Q: The target is a DUF1878 domain-containing protein from an unclassified Exiguobacterium: MQKELELLKYQITLLKQMVNIDEMPFNDFLIDHDISKEQHKWIIDVMKILNYRFSYVKDSTDDYYNSVTDQFLEDYQFTGIDFNQFFEIKLPTFKEFDAVISKNLPADMENLYILTVMKNQKMFKELCTHLIDDSKN

The starting antibody Fv, numbered sequentially along its heavy (H:) and light (L:) chains, is: VH: EVKLLESGGGLVQPGGSQKLSCAASGFTIYKYAMSWVRQAPGKGLEWIGEINSRSGKTNYTPSLKDKFIISRDNAKNTLYLQMSKVRSEDTALYYCARLSWSENQYWGQGTTLTVSS VL: DIVMTQAAFSNPVTLGTSASISCRSSKSLQELDIAGDLYWYLQKPGQSPQLLIYQLYFRASGVPDRFSSSGSGTDFTLRISRVEAEDVGVYYCAQRYRALFTFGGGTKLEIK

Modelled complex:
Amino acid sequence: MQKELELLKYQITLLKQMVNIDEMPFNDFLIDHDISKEQHKWIIDVMKILNYRFSYVKDSTDDYYNSVTDQFLEDYQFTGIDFNQFFEIKLPTFKEFDAVISKNLPADMENLYILTVMKNQKMFKELCTHLIDDSKN
Amino acid sequence: EVKLLESGGGLVQPGGSQKLSCAASGFTIYKYAMSWVRQAPGKGLEWIGEINSRSGKTNYTPSLKDKFIISRDNAKNTLYLQMSKVRSEDTALYYCARLSWSENQYWGQGTTLTVSS
Amino acid sequence: DIVMTQAAFSNPVTLGTSASISCRSSKSLQELDIAGDLYWYLQKPGQSPQLLIYQLYFRASGVPDRFSSSGSGTDFTLRISRVEAEDVGVYYCAQRYRALFTFGGGTKLEIK
């Protein structure tokens, strides 16, 4: 009988007892919800696009955005999702965030909680505040 | 297979001009931001600048922006670095690189420019 | 402009033990765009640089799991557990801010 998985689970429990998880709520979320490396990267990449849009790079004199969106398409074109509206430089909404991020996350994920734990870990703090506030409308 | 091959190095006199080339294969260069990075003998890496994927707009390290011109030829799938008024401190190994935000980054082997006094 | 600062040499380490390489940015990642626009490279003698870590968190494909990255704000660390002889070289951190890319000065890993 293979016992390696049970040993790893026990070792993870021990490691969590050794760290201050209150300072790392996003990482704790990733562990507790079995978020894979690919899903972790998906969350970060979605937030990066939305943060760029939220910061209003309006005059396009900084062409960095095209490099970001081109790389995003290369990474996620396999999904078959049409990202054209997602890349438009408009103020992001919670409904948009919820619909897009759900496409590559486990079913029944509470995506508002993702914003909360990221905000509490000081990741995309202003964007997260905006999207949390927008979710109340 | 992605490959980047630099050429056009060699010996140049101070005050002269030089144009380096980077032939890309395995991908279409206008779909990616492409960078030049140099390394003087015994020194660290210095990012020179990059050309934007679609627009062709260039951005440079501010202290270098009047010395270098980055361009490309999409039909030849080739990136260029034009230098003018070269000085001894421009002696370096010059790398062509695709420095994406993800793990899909590629470097050439470099071409050596030597500015003799 | 962003300045990435590294010590020129690591503290010498014994093979099989851990090494840490530090990098400091002149500007907080939280102020720029996101935590995670930080990269680590290894340049082995006579070779082109190779990517180790991208977006602060992620090991590039083929990089051993003994390499890890941590940090936030302005202070970042590459940690190498169980240092091997093949790990000898110069380690660079780098930061991307929009269209600009900035390397640190590099840190040479020394083996006792």

A: Every structure and binding effect discussed here is computed rather than measured.

Q: The first round combines H:N104D, L:F58V and L:R59K. What happens?

A: H:N104 grazes the target's Q71, E74 and D75, L:F58 rests against K37, H40 and K41, and the L:R59 backbone hydrogen-bonds to K37. Predicted affinity decreases sharply, so the starting design remains the parent sequence. No reliable pose emerges. Losing the aromatic ring may matter, but no mutation is isolated.

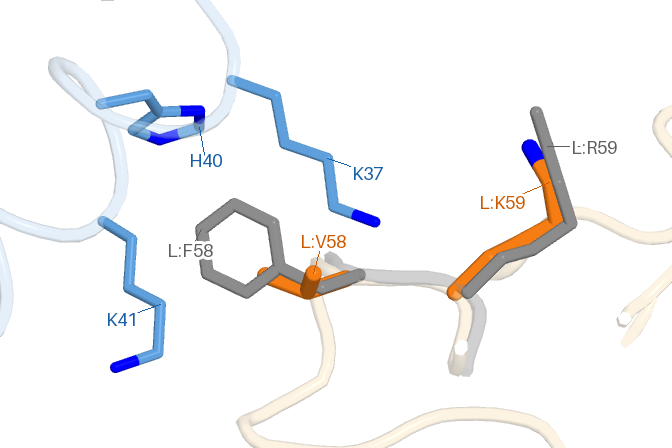
L:F58V and L:R59K overlaid on the earlier pose near K37, H40 and K41, with old side chains gray, new ones orange and target residues blue. These views use one predicted model apiece and draw its polar contacts as dashes; the text counts only contacts that most of the models share.

Q: What about L:R98W?

A: L:R98 forms a salt bridge with D62. The swap is predicted to be tolerated, without gain, and is not kept. Tryptophan lies against Y52 and Y56, perhaps trading charge pairing for comparable aromatic packing.

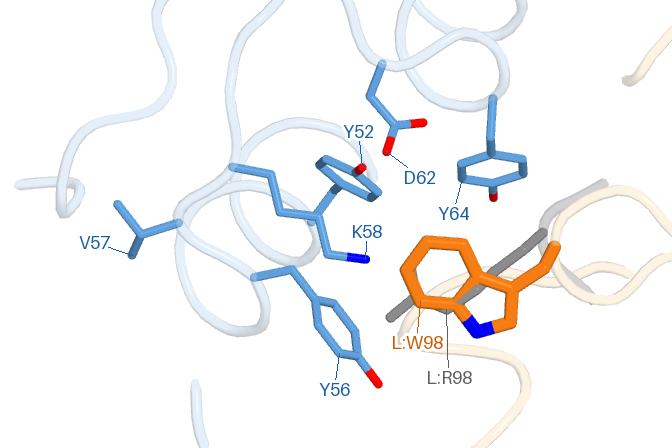
L:R98W with target Y52, Y56 and D62.

Q: And H:A33V with L:D37L?

A: H:A33 brushes S67, while L:D37 pairs with the charge of K48. Together the mutations are expected to hurt badly. The variant cannot be placed confidently, though leucine could not preserve that salt bridge.

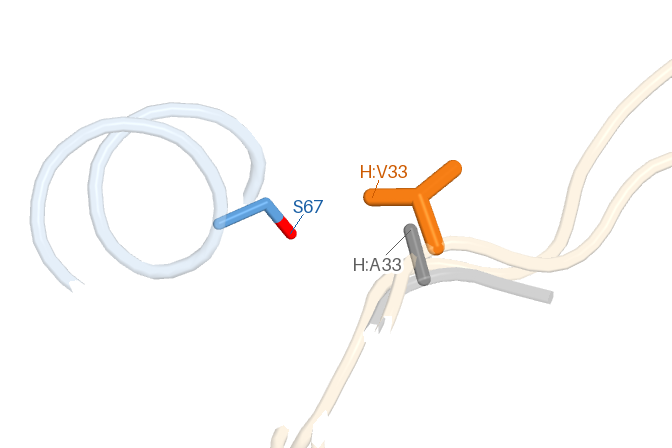
H:A33V beside target S67.

Q: How does L:Y57V fare?

A: The tyrosine leans on H40. Predicted affinity is essentially unchanged, and the parent sequence stays. Valine hardly reaches H40 and the L:R98 salt bridge disappears, suggesting neither contact is crucial.

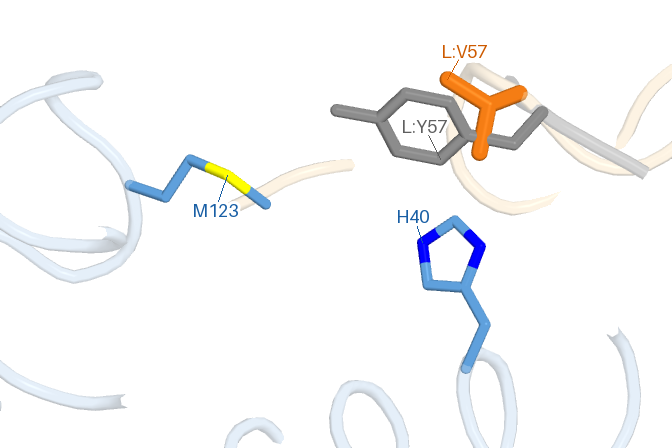
L:Y57V with target H40 and M123.

Q: What do H:K31N, L:R59Y and L:A99M do?

A: H:K31 skims D70, L:R59 has its backbone bond to K37, and L:A99 just reaches Y64. This is an equivalent predicted binder and is set aside. Methionine packs against Y64, asparagine still skims D70, and the K37 bond is lost, so gains and losses may cancel.

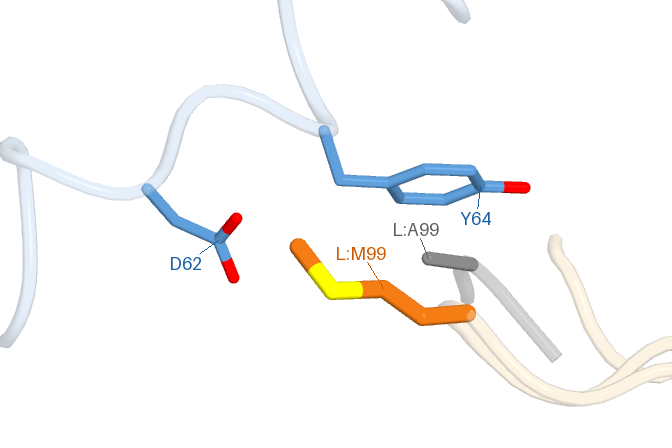
L:A99M near target D62 and Y64.

Q: And H:S100E, H:S102G and L:R98P?

A: Both serines hydrogen-bond to Q71, and L:R98 pairs with D62. The result is a poorer predicted binder. Proline meets Y64, but glutamate only grazes S67 and glycine holds no steady contact. Losing those polar interactions together is a plausible cause.

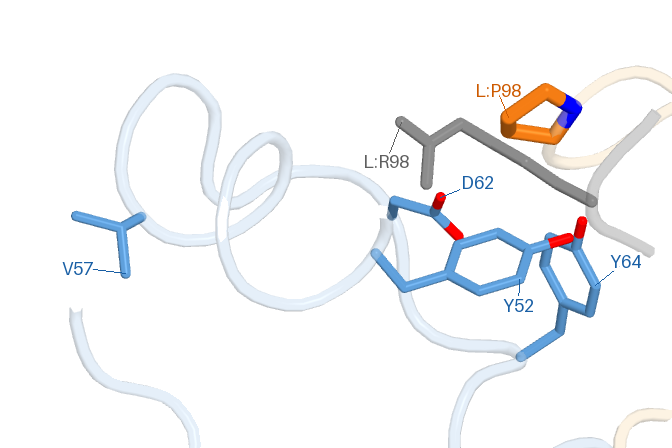
L:R98P with target D62 and Y64.

Q: What does H:Y32Q do alone?

A: The tyrosine sits against E74 and hydrogen-bonds to it. Predicted affinity increases, and this becomes the parent sequence. Glutamine touches Q71 and E74 only lightly, so the contacts do not explain the gain.

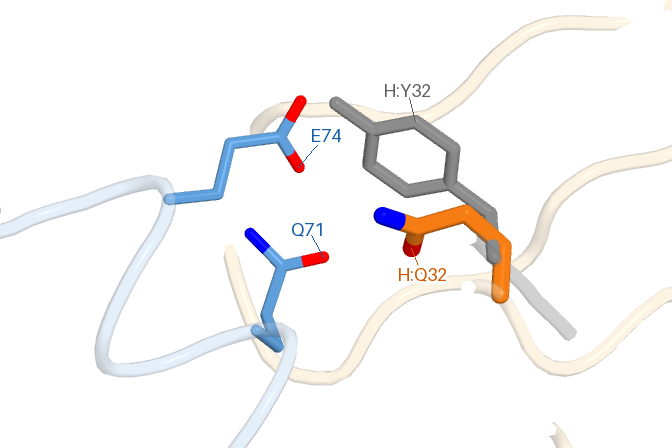
H:Y32Q beside target Q71 and E74.

Q: How about H:S53Q with L:D37F?

A: H:S53 hydrogen-bonds to S67 and D70, and L:D37 bridges to K48. The pair is predicted to be severely damaging. Glutamine still bonds to both partners and adds the N66 backbone, while phenylalanine lies against K48 and Y64. The missing salt bridge seems the likelier cause.

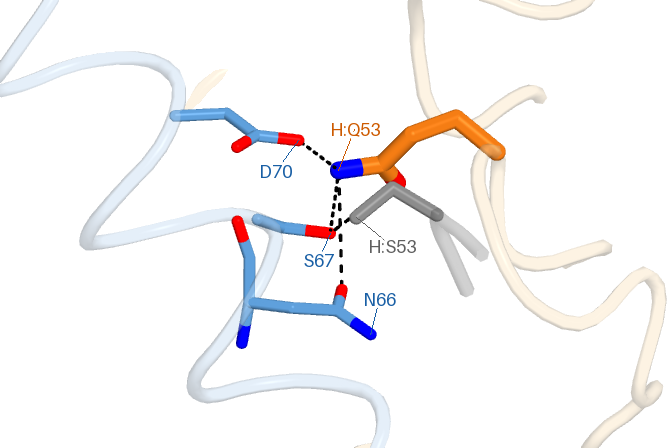
H:S53Q with target N66, S67 and D70.

Q: What follows from L:I34T, L:F58Q and L:R98W?

A: L:I34 grazes N51, L:F58 covers K37, H40 and K41, and L:R98 pairs with D62. Predicted affinity decreases greatly. Threonine has no stable contact, glutamine merely brushes H40, and tryptophan meets Y52, S55 and D62. Since L:R98W alone is tolerated in an earlier round, suspicion falls mainly on the lost phenylalanine packing.

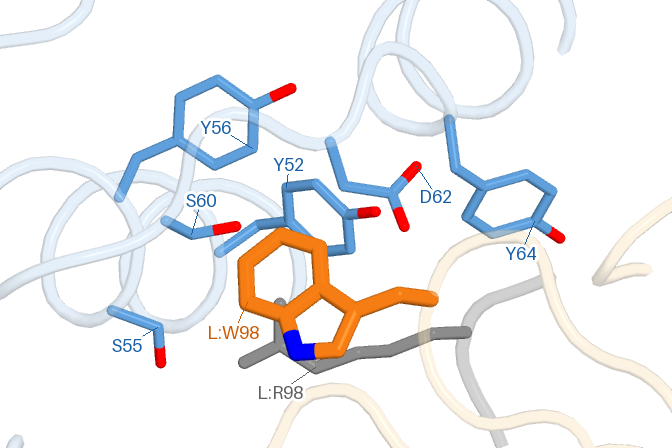
L:R98W among target Y52, S55 and D62.

Q: Does H:S100T change anything?

A: In this parent sequence, the serine rests against Q71. The mutation is expected to neither help nor hurt, and is left behind. Threonine keeps the packing and hydrogen-bonds to Q71, apparently behaving much like serine.

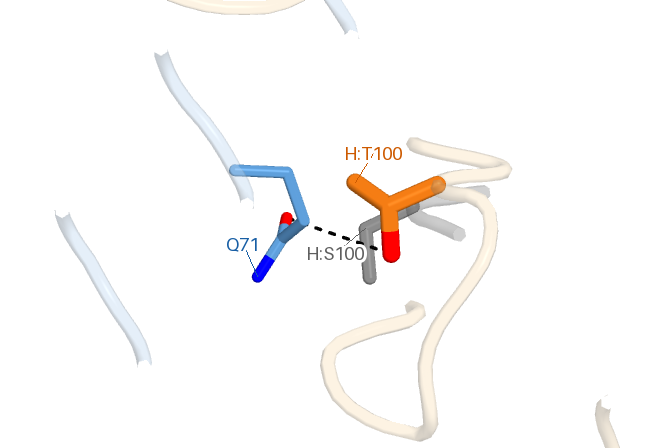
H:S100T beside target Q71.

Q: And H:S55H with L:F58Q?

A: H:S55 hydrogen-bonds to D63, and L:F58 lies across K37, H40 and K41. This is a far poorer predicted binder, with no dependable pose. Removing the phenylalanine again accompanies a large loss, although the histidine could contribute.

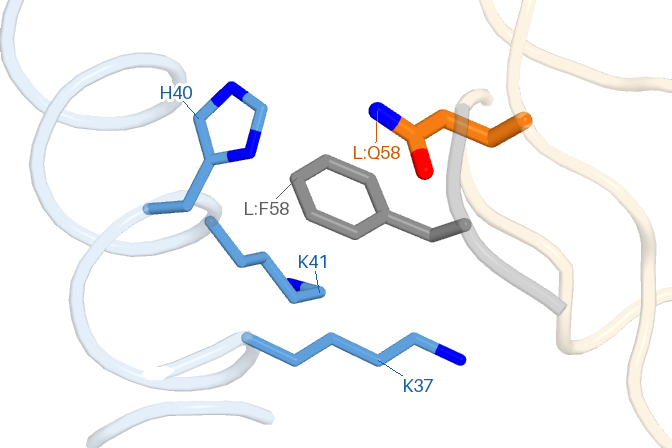
L:F58Q with target K37, H40 and K41.

Q: What about H:Q32P and H:S53I?

A: H:Q32 skims Q71 and E74, while H:S53 bonds to S67 and D70. The pair is predicted to be tolerated but is not adopted. Neither new residue holds a contact. A new hydrogen bond from H:W101 to D75 may compensate.

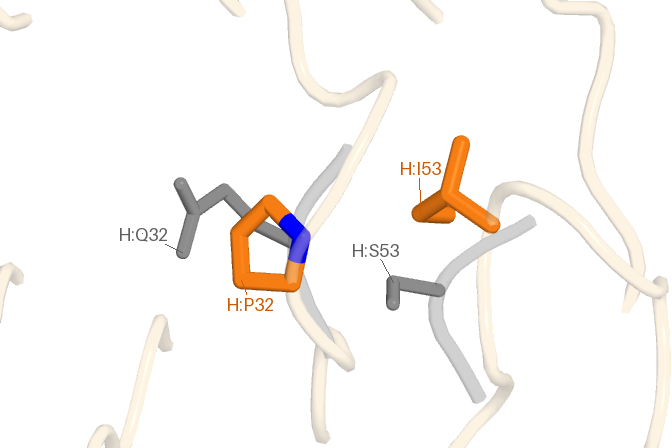
H:S53I and H:Q32P, with the old binder overlaid on the new pose.

Q: How do H:A33P and L:A35N fare?

A: H:A33 just reaches S67, and L:A35 has no steady partner. They are predicted to be advantageous together, and both enter the parent sequence. Proline fits against S67 and Q71, while asparagine grazes K48 and N51. The ring may fill space beside the target helix, though its effect is not isolated.

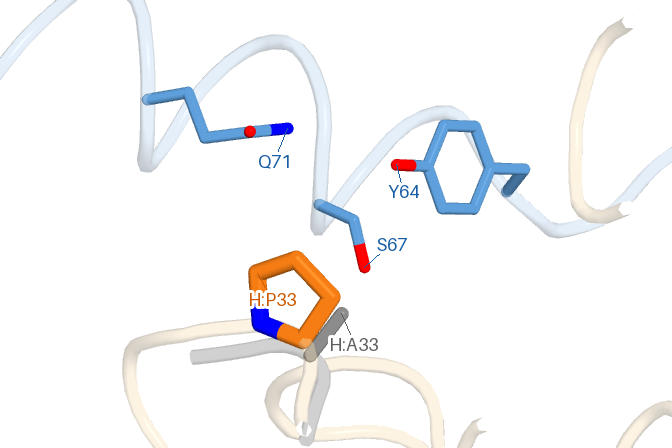
H:A33P with target Y64, S67 and Q71.

Q: What happens with H:S100R, L:N35A and L:Q55D?

A: H:S100 hydrogen-bonds to Q71, L:N35 brushes K48 and N51, and L:Q55 hydrogen-bonds to D45. This is a better predicted binder and becomes the parent sequence. Arginine bridges to E74 and D75 and bonds to the Q71 backbone. The restored alanine meets M123 and F124, and aspartate pairs with K48 despite sitting near the like-charged D45. Better charge matching probably contributes, but the credit cannot be divided.

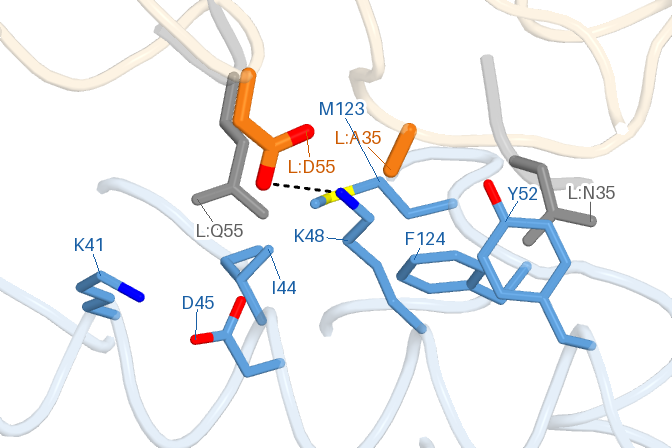
L:Q55D and L:N35A with target D45, K48, M123 and F124.

Q: And H:N52Q?

A: The asparagine hydrogen-bonds to S67 and the D63 backbone. Predicted affinity holds about level, so the parent sequence stands. Glutamine keeps the S67 bond and settles against D63 and Y64, possibly an even exchange.

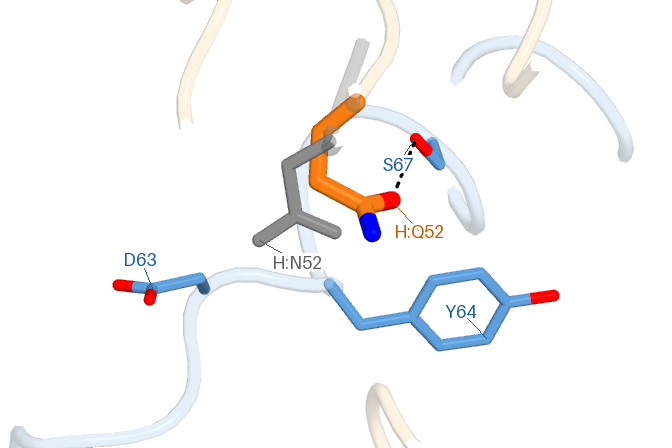
H:N52Q near target D63, Y64 and S67.

Q: What of H:K31G, H:N52E and H:R100N?

A: H:K31 skims D70, H:N52 bonds to D63 and S67, and H:R100 engages Q71, E74 and D75. The combination is expected to hurt. Glycine still skims D70, glutamate bonds to S67, and asparagine bonds to Q71 without the salt bridges. Making the binder more negative probably suits this acidic surface poorly.

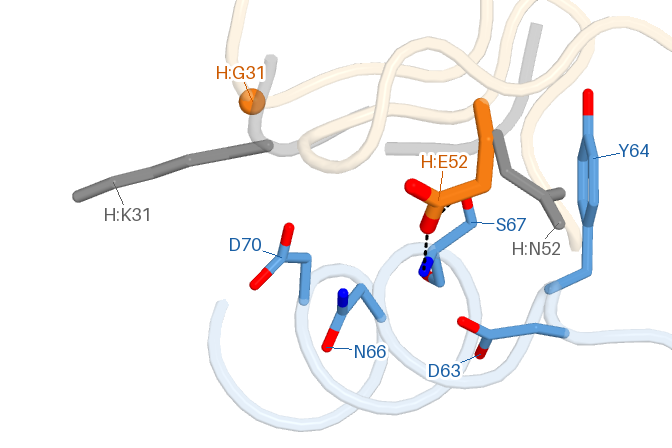
H:N52E and H:K31G with target D63, S67 and D70.

Q: How does L:Y57E do?

A: The tyrosine now rests on H40 and I44. The mutation is predicted to be roughly neutral and is not retained. Glutamate scarcely reaches H40, again suggesting that this ring is dispensable.

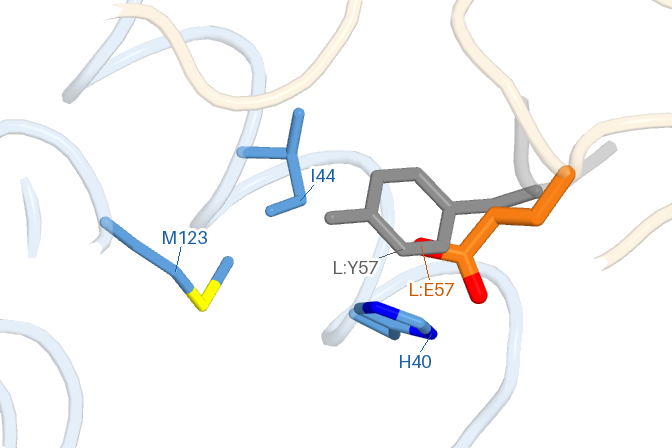
L:Y57E with target H40, I44 and M123.

Q: Which design comes out best overall?

A: The one carrying H:Y32Q, H:A33P, H:S100R and L:Q55D. It has a confidently modelled interface and is a far better predicted binder than the start: VH: EVKLLESGGGLVQPGGSQKLSCAASGFTIYKQPMSWVRQAPGKGLEWIGEINSRSGKTNYTPSLKDKFIISRDNAKNTLYLQMSKVRSEDTALYYCARLRWSENQYWGQGTTLTVSS VL: DIVMTQAAFSNPVTLGTSASISCRSSKSLQELDIAGDLYWYLQKPGQSPQLLIYDLYFRASGVPDRFSSSGSGTDFTLRISRVEAEDVGVYYCAQRYRALFTFGGGTKLEIK

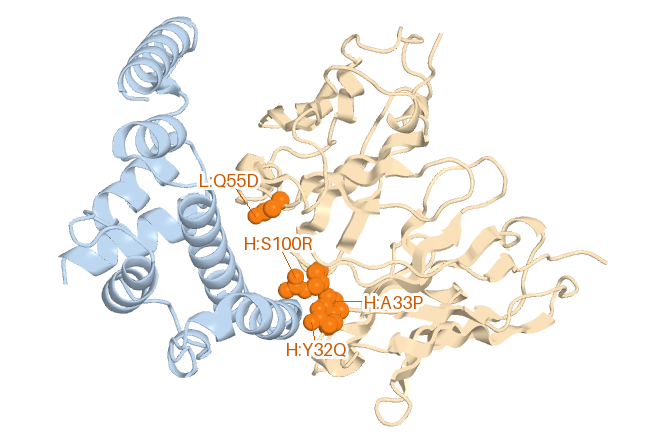
The whole final complex, with the target pale blue, the binder pale orange and side chains that differ from the start as orange spheres.

Q: What does this target want from a binder?

A: The predictions favor matching charge locally, with arginine at H:100 facing E74 and D75, and aspartates at L:37 and L:55 facing K48. They also favor an aromatic ring at L:58 against H40 and K41, and proline at H:33 against S67 and Q71. All of these are inferred from combined mutations. Only glutamine at H:32 shows a predicted gain by itself.

In the model, H:W101 packs broadly against D45, K48, V68, Q71 and F72, and H:R54 pairs with D70, though neither is ever varied. L:Y57, L:R98 and H:N52 allow some substitution.

The predictions disfavor adding negative charge opposite the acidic stretch from D63 to D75. The largest predicted losses all come in variants that replace L:F58 with a nonaromatic residue or L:D37 with a hydrophobic one.